How can a small protein settle onto a surface where greasy side chains lie among charges and exposed backbone groups? It has to cover the former without stranding the latter away from water. That is the problem posed by this site on an oomycete peptidylprolyl isomerase. All structures and binding effects here are computed predictions; none is measured.

The target: MAPPHSPEAEHIELETTKPGDGTNFPKDGDTVRVHYIGKLADGTLFDSSRERGRTFEFLARVGAGQVIRGWDDGIKRMSKGQIARLALPPSFAYGEHGYPPIIPQHATLYFEIELLTYYTPPPRN

The starting minibinder: MSFDERIAKEKKLNIKAFEIVKSLMGKKSKKEIEKTITKFFNENGASEFAQNVFMSFLRKVLAQ

Predicted complex (target, then binder):
Amino acid sequence: MAPPHSPEAEHIELETTKPGDGTNFPKDGDTVRVHYIGKLADGTLFDSSRERGRTFEFLARVGAGQVIRGWDDGIKRMSKGQIARLALPPSFAYGEHGYPPIIPQHATLYFEIELLTYYTPPPRN
Amino acid sequence: MSFDERIAKEKKLNIKAFEIVKSLMGKKSKKEIEKTITKFFNENGASEFAQNVFMSFLRKVLAQ
Repeated sequence: MAPPHSPEAEHIELETTKPGDGTNFPKDGDTVRVHYIGKLADGTLFDSSRERGRTFEFLARVGAGQVIRGWDDGIKRMSKGQIARLALPPSFAYGEHGYPPIIPQHATLYFEIELLTYYTPPPRN
Repeated sequence: MSFDERIAKEKKLNIKAFEIVKSLMGKKSKKEIEKTITKFFNENGASEFAQNVFMSFLRKVLAQ
């Protein structure tokens, strides 16, 4: 019998609110286009592409630095057309320092993300 | 630059941006403040994601 494992693995939570096509998932290195709404635990809206009236595009690559960690993890678990609610623990967001004055220290962030489309960009020179 | 290093850089930019906002409130128009802050972030290479977060906050502050 294996010994008890004390540390719990940290992970994002993802709940589907509208299913995607179930076949077209973005890969590491794809450019992704979304709509999103982001809220703090108390319900304070801190950002929304829907309020701006335009979609947001980013490169879905670990280490590319265009978005927070939880987005890179979560978006690859979504298929085209899906809407999901994500709960991102601080380690997948802004961590112990937060992003003052907007995001407090140790904040879990809650997003609703709609994966509109994605594509594999051509290699750059 | 690692993710953690980038977040630390962007945190410092946010603090400075907020100081600029405070210095201009009551002296400049809403549009002038937004333009100044957008220019500040562009000159300092903040990611679009980080800029969006700050600008959403800024618009709410200026709407009060």

Each trial alters the incumbent, the best design so far. Substituted positions belong to the binder, and the residues they touch belong to the target.

We begin with F to R at position 49 and F to W at position 57, both in helix 3. F49 nestles against target F56, V67, I68 and W71, and F57 against P101 and I102. Could this pair cost the binder some grip?

Prediction: Yes, the grip loosens greatly. No reliable bound structure emerges. A charge among greasy residues is a plausible cause, but the substitutions are not tested separately.

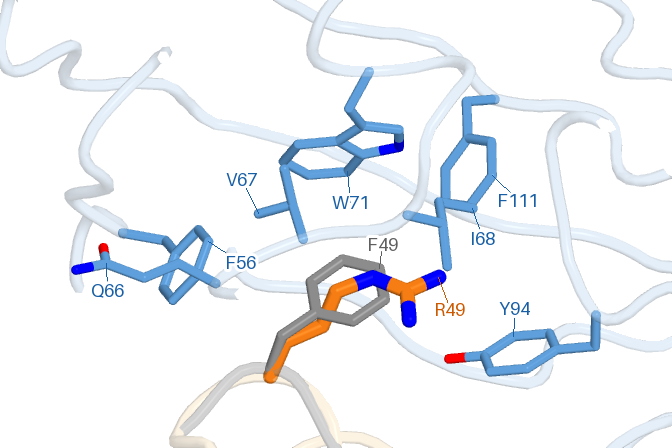
F to R at position 49, overlaid on the earlier pose, with the old side chain gray, the new orange, and target residues including F56 and W71 blue. The close-ups each come from a single predicted structure, whose polar contacts are dashed; the text follows the consensus of the predictions, so the two can differ.

Would F to E at position 49 alone, replacing that same nestled ring, compromise the hold?

Prediction: Yes, probably severely. Again the binder cannot be placed with confidence. This pocket presumably cannot repay the cost of stripping water from a carboxylate.

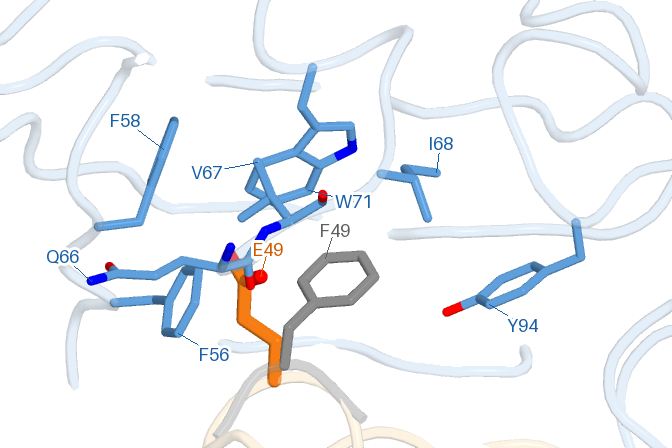
F to E at position 49, overlaid on the earlier pose, near target F56, V67 and W71.

In helix 1, N14 touches target Y99 and hydrogen-bonds to the P100 backbone. Does N to Y at position 14 make a weaker binder?

Prediction: No, binding is about unchanged, and the incumbent stays. The tyrosine contacts Y99 and I102 while binder V53 loses both, suggesting an even trade.

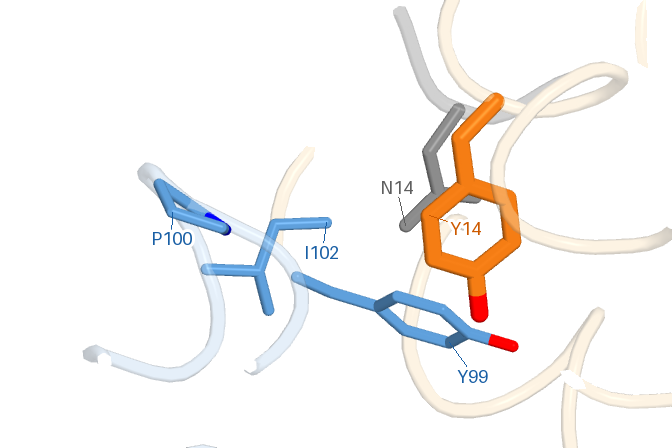
N to Y at position 14, beside target Y99, P100 and I102.

Binder A50 only grazes target Y99. Is the effect of A to Y at position 50 on affinity positive, negative, or null?

Prediction: Positive, and Y50 is carried forward. The ring reaches target I68 and Y94, probably filling space that alanine leaves empty. Binder S47 also gains a hydrogen bond to the Q66 backbone.

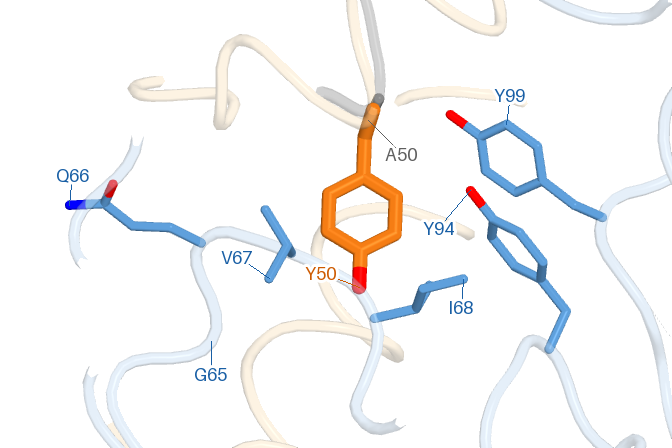
A to Y at position 50, among target I68, Y94 and Y99.

Binder F3 rests on target I68 and R69. Up, down, or flat: where does F to Y at position 3 send binding?

Prediction: Sharply up, and Y3 joins the incumbent. It keeps both contacts and hydrogen-bonds to target D72. The added hydroxyl apparently finds a partner without sacrificing the ring's packing.

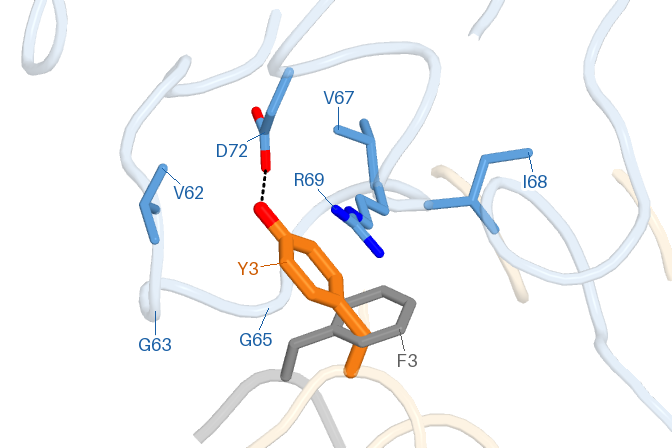
F to Y at position 3, with target I68, R69 and D72.

Now take K to L at position 11 with F to T at position 49. K11 leans on target Y99, and F49 occupies its greasy pocket. Could these cost some grip?

Prediction: Yes, a great deal. L11 touches H97, while T49 gains backbone hydrogen bonds but stops packing against I68. Binder Y3 also loses its bond to D72. The missing ring is a likely culprit, though either substitution could contribute.

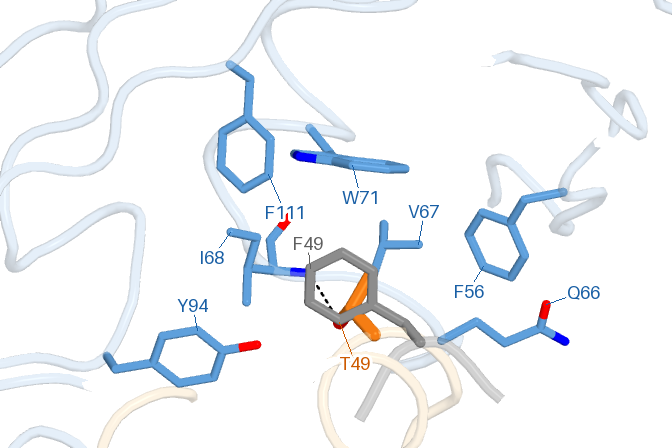
F to T at position 49, among target F56, Q66, I68 and W71.

Would Y to R at position 3 compromise the hold, given that tyrosine touches target I68 and R69 and bonds to D72?

Prediction: Yes, probably badly. Arginine forms a salt bridge with D72 but gives up I68. Lost packing and a positive charge beside target R69 may outweigh the bridge.

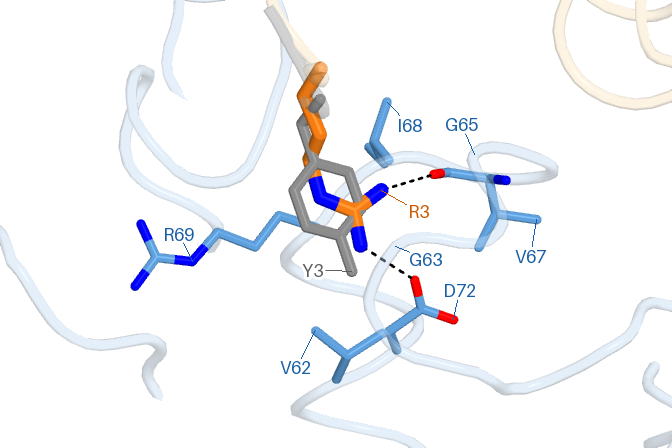
Y to R at position 3, near target I68, R69 and D72.

Binder I7 lies against target Y94, and K11 against Y99. Does I to W at position 7, with K to T at position 11, weaken binding?

Prediction: Yes, it is weaker. W7 meets H97 and the G98 backbone instead, T11 scarcely reaches Y99, and binder Y50 loses I68. The bulky indole may disturb nearby packing, but its share is not isolated.

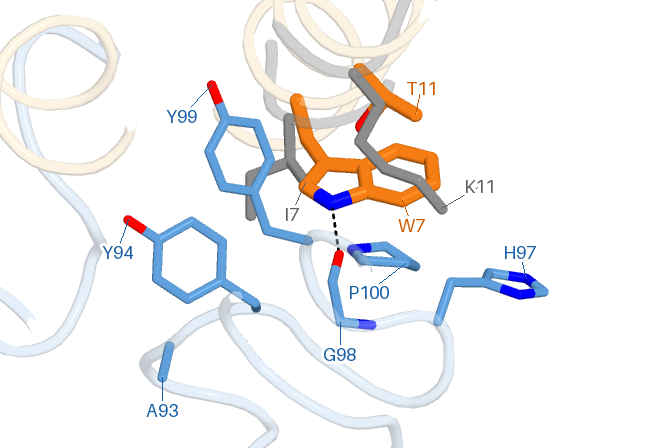
I to W at position 7 and K to T at position 11, near target Y94, H97 and Y99.

Binder Y50 now spans target I68, Y94 and Y99. Is the effect of Y to L at position 50 positive, negative, or null?

Prediction: Negative. Leucine retains only Y99, so being greasy seems insufficient without the ring's reach.

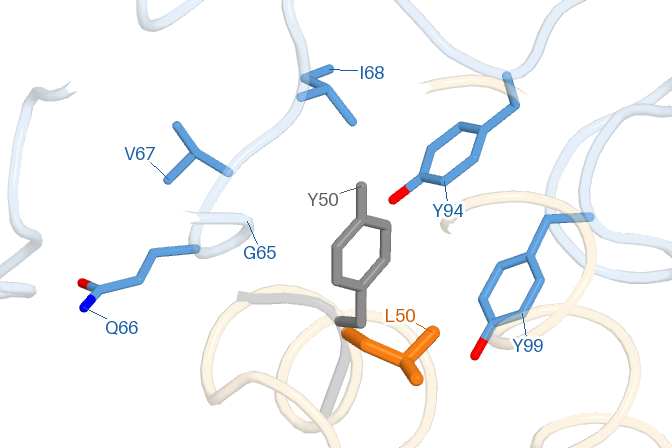
Y to L at position 50, with target I68, Y94 and Y99.

Consider N to Y at position 14 with F to V at position 49. N14 currently touches and hydrogen-bonds to target Y99, and F49 sits in its pocket. Does binding go up, go down, or stay flat?

Prediction: Far down. No trustworthy pose is found. Since Y14 alone makes little difference in the starting design, suspicion falls on valine, perhaps too small for the pocket.

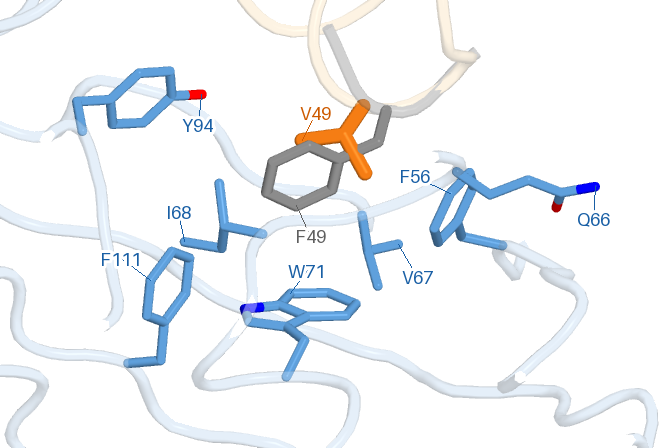
F to V at position 49, overlaid on the earlier pose, near target F56, I68 and W71.

Binder I7 contacts target Y94, and F18 contacts P101. Could I to N at position 7, with F to W at position 18, loosen the grip?

Prediction: No, it tightens, and both substitutions enter the incumbent. N7 keeps Y94 and hydrogen-bonds to the A93 backbone, while W18 stays on P101. The new bond, the broader ring against proline, or both may help.

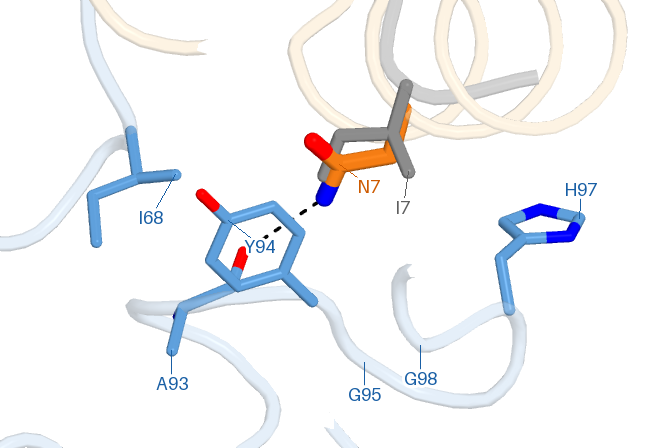
I to N at position 7, beside target A93, Y94 and H97.

Binder N52 lies against target R52. Would N to E at position 52 compromise the hold?

Prediction: Yes, it probably would. Glutamate makes salt bridges with target R52 and R54, yet binder D4 loses its bond to H97, and N7 its contact with Y94. Charge pairs competing with water may earn too little to cover those losses.

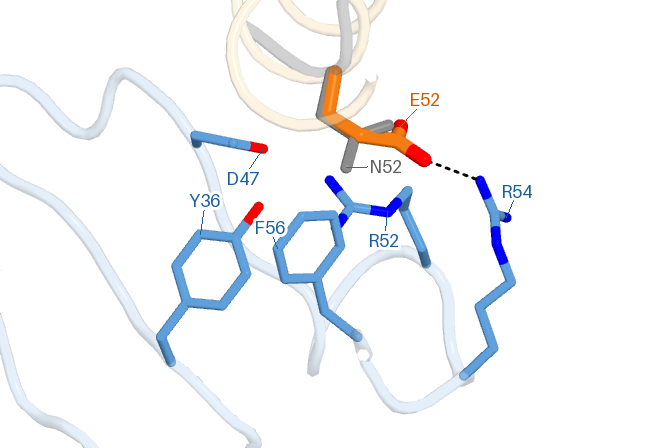
N to E at position 52, near target R52 and R54.

Does F to S at position 49, replacing the ring against target F56, V67, I68 and W71, make a weaker binder?

Prediction: Yes, far weaker. There is no dependable complex to inspect, but small, polar serine would presumably leave the pocket unfilled.

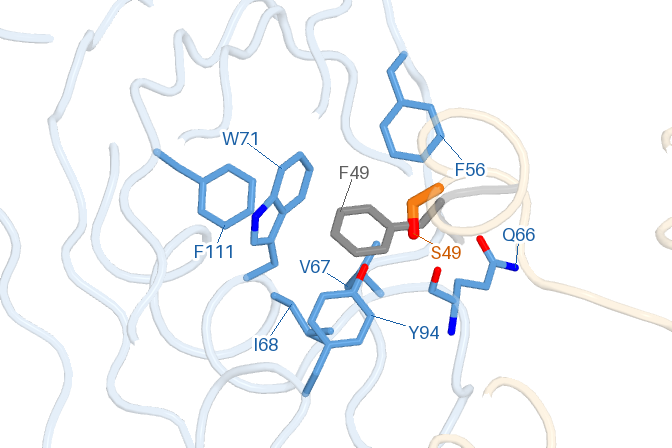
F to S at position 49, overlaid on the earlier pose, near target F56, V67 and W71.

Binder E48 touches target F56. Is the effect of E to M at position 48 positive, negative, or null?

Prediction: Negative. Methionine also touches F56, while helix 1 loses contacts with H97 and Y94. The local contacts do not explain the decline.

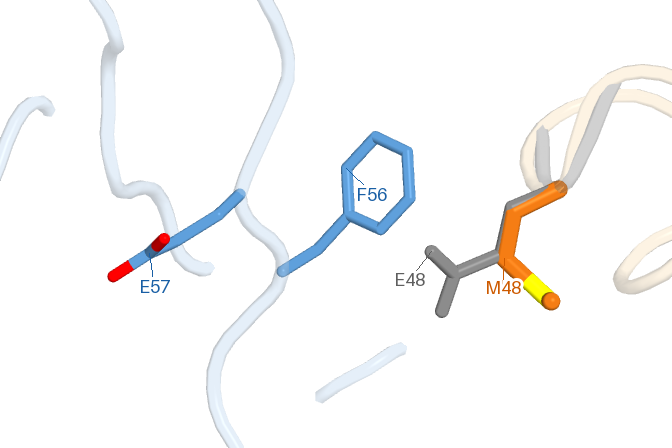
E to M at position 48, beside target F56 and E57.

Binder N7 rests on target Y94 and bonds to the A93 backbone. Up, down, or flat: how does N to Y at position 7 move binding?

Prediction: Down. Tyrosine touches Y94, H97 and G98, bonding to the backbone of G98 instead of A93, and binder Y3 loses I68. As with tryptophan, a large ring here may displace its neighbors.

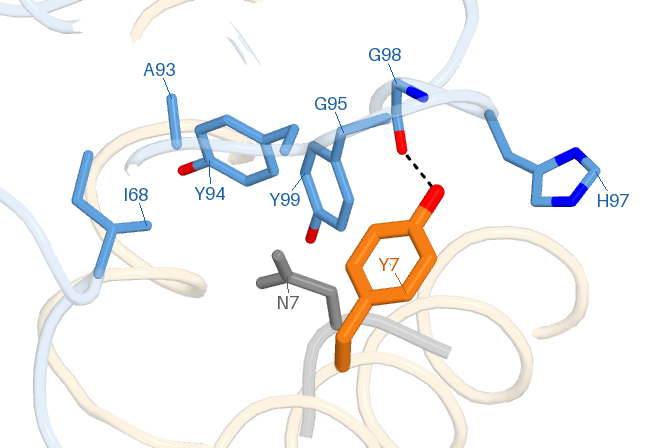
N to Y at position 7, among target A93, Y94, H97 and G98.

Binder Y3 lies across target I68, R69 and D72, hydrogen-bonding to the last. Could Y to E at position 3 cost some grip?

Prediction: Yes, much of it. Glutamate merely brushes R69, and binder N7 loses its A93 bond. Removing the ring and putting a negative charge near target D72 probably both hurt.

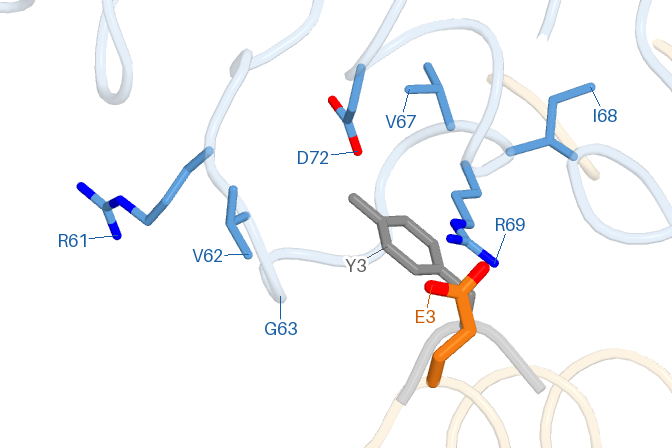
Y to E at position 3, with target I68, R69 and D72.

In this incumbent, N14 touches target Y99 and bonds to the P100 backbone. Would N to S at position 14 compromise the hold?

Prediction: Unlikely; the hold probably tightens, and S14 is kept. Serine preserves both interactions, while binder E10 reaches Y99 and binder I15 reaches P100. The shorter side chain may let the helix settle closer.

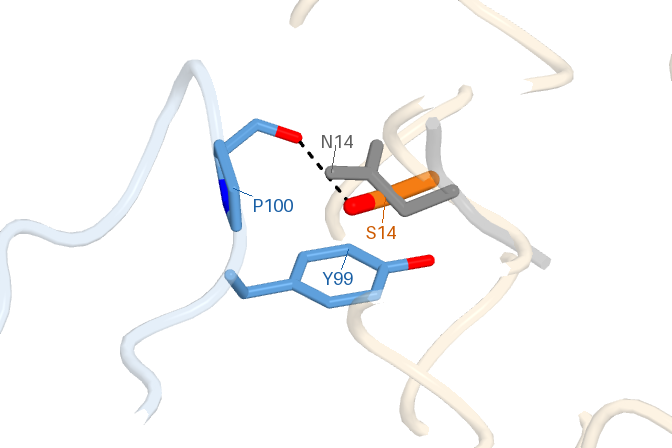
N to S at position 14, beside target Y99 and P100.

Binder R6 touches target G65 and hydrogen-bonds to its backbone, while F54 meets Y99. Does R to L at position 6, with F to L at position 54, weaken binding?

Prediction: Yes, it is weaker. L6 touches G65 without the bond, and L54 contacts Y99 and I102. The lost bond or the lost ring could be responsible.

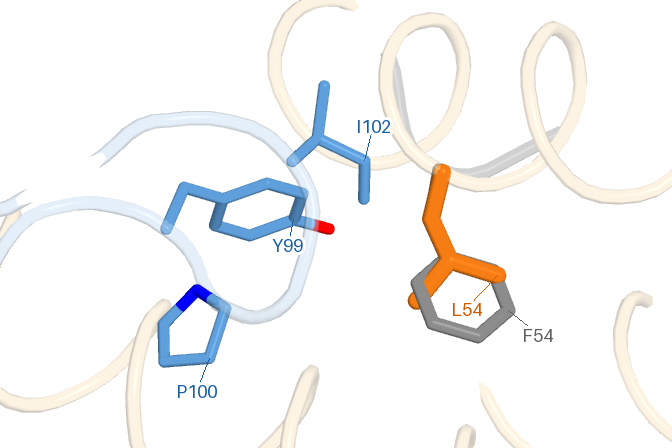
F to L at position 54, near target Y99, P100 and I102.

The best design overall, predicted to bind far better than the start, carries Y3, N7, S14, W18 and Y50: MSYDERNAKEKKLSIKAWEIVKSLMGKKSKKEIEKTITKFFNENGASEFYQNVFMSFLRKVLAQ

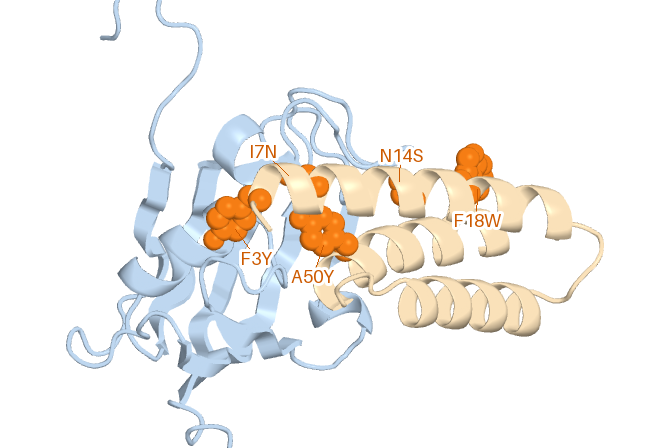
The final complex, with the target pale blue, the binder pale orange, and side chains that differ from the start as orange spheres.

What, then, does this target want? The predictions favor three aromatic anchors on the binder: phenylalanine at 49 in the pocket around target W71, tyrosine at 50 spanning I68, Y94 and Y99, and tyrosine at 3 packing on I68 while bonding to D72. They also favor compact polar side chains that bond to the target's backbone: serine at 14, and asparagine at 7, whose gain comes jointly with tryptophan at 18.

They disfavor charged or smaller residues at 49, either charge at 3, shorter side chains at 50 and bulky rings at 7, and they prefer E48 and N52 to the replacements tried. At both 3 and 52, a new salt bridge accompanies weaker predicted binding, so weigh each contact gained against those given up.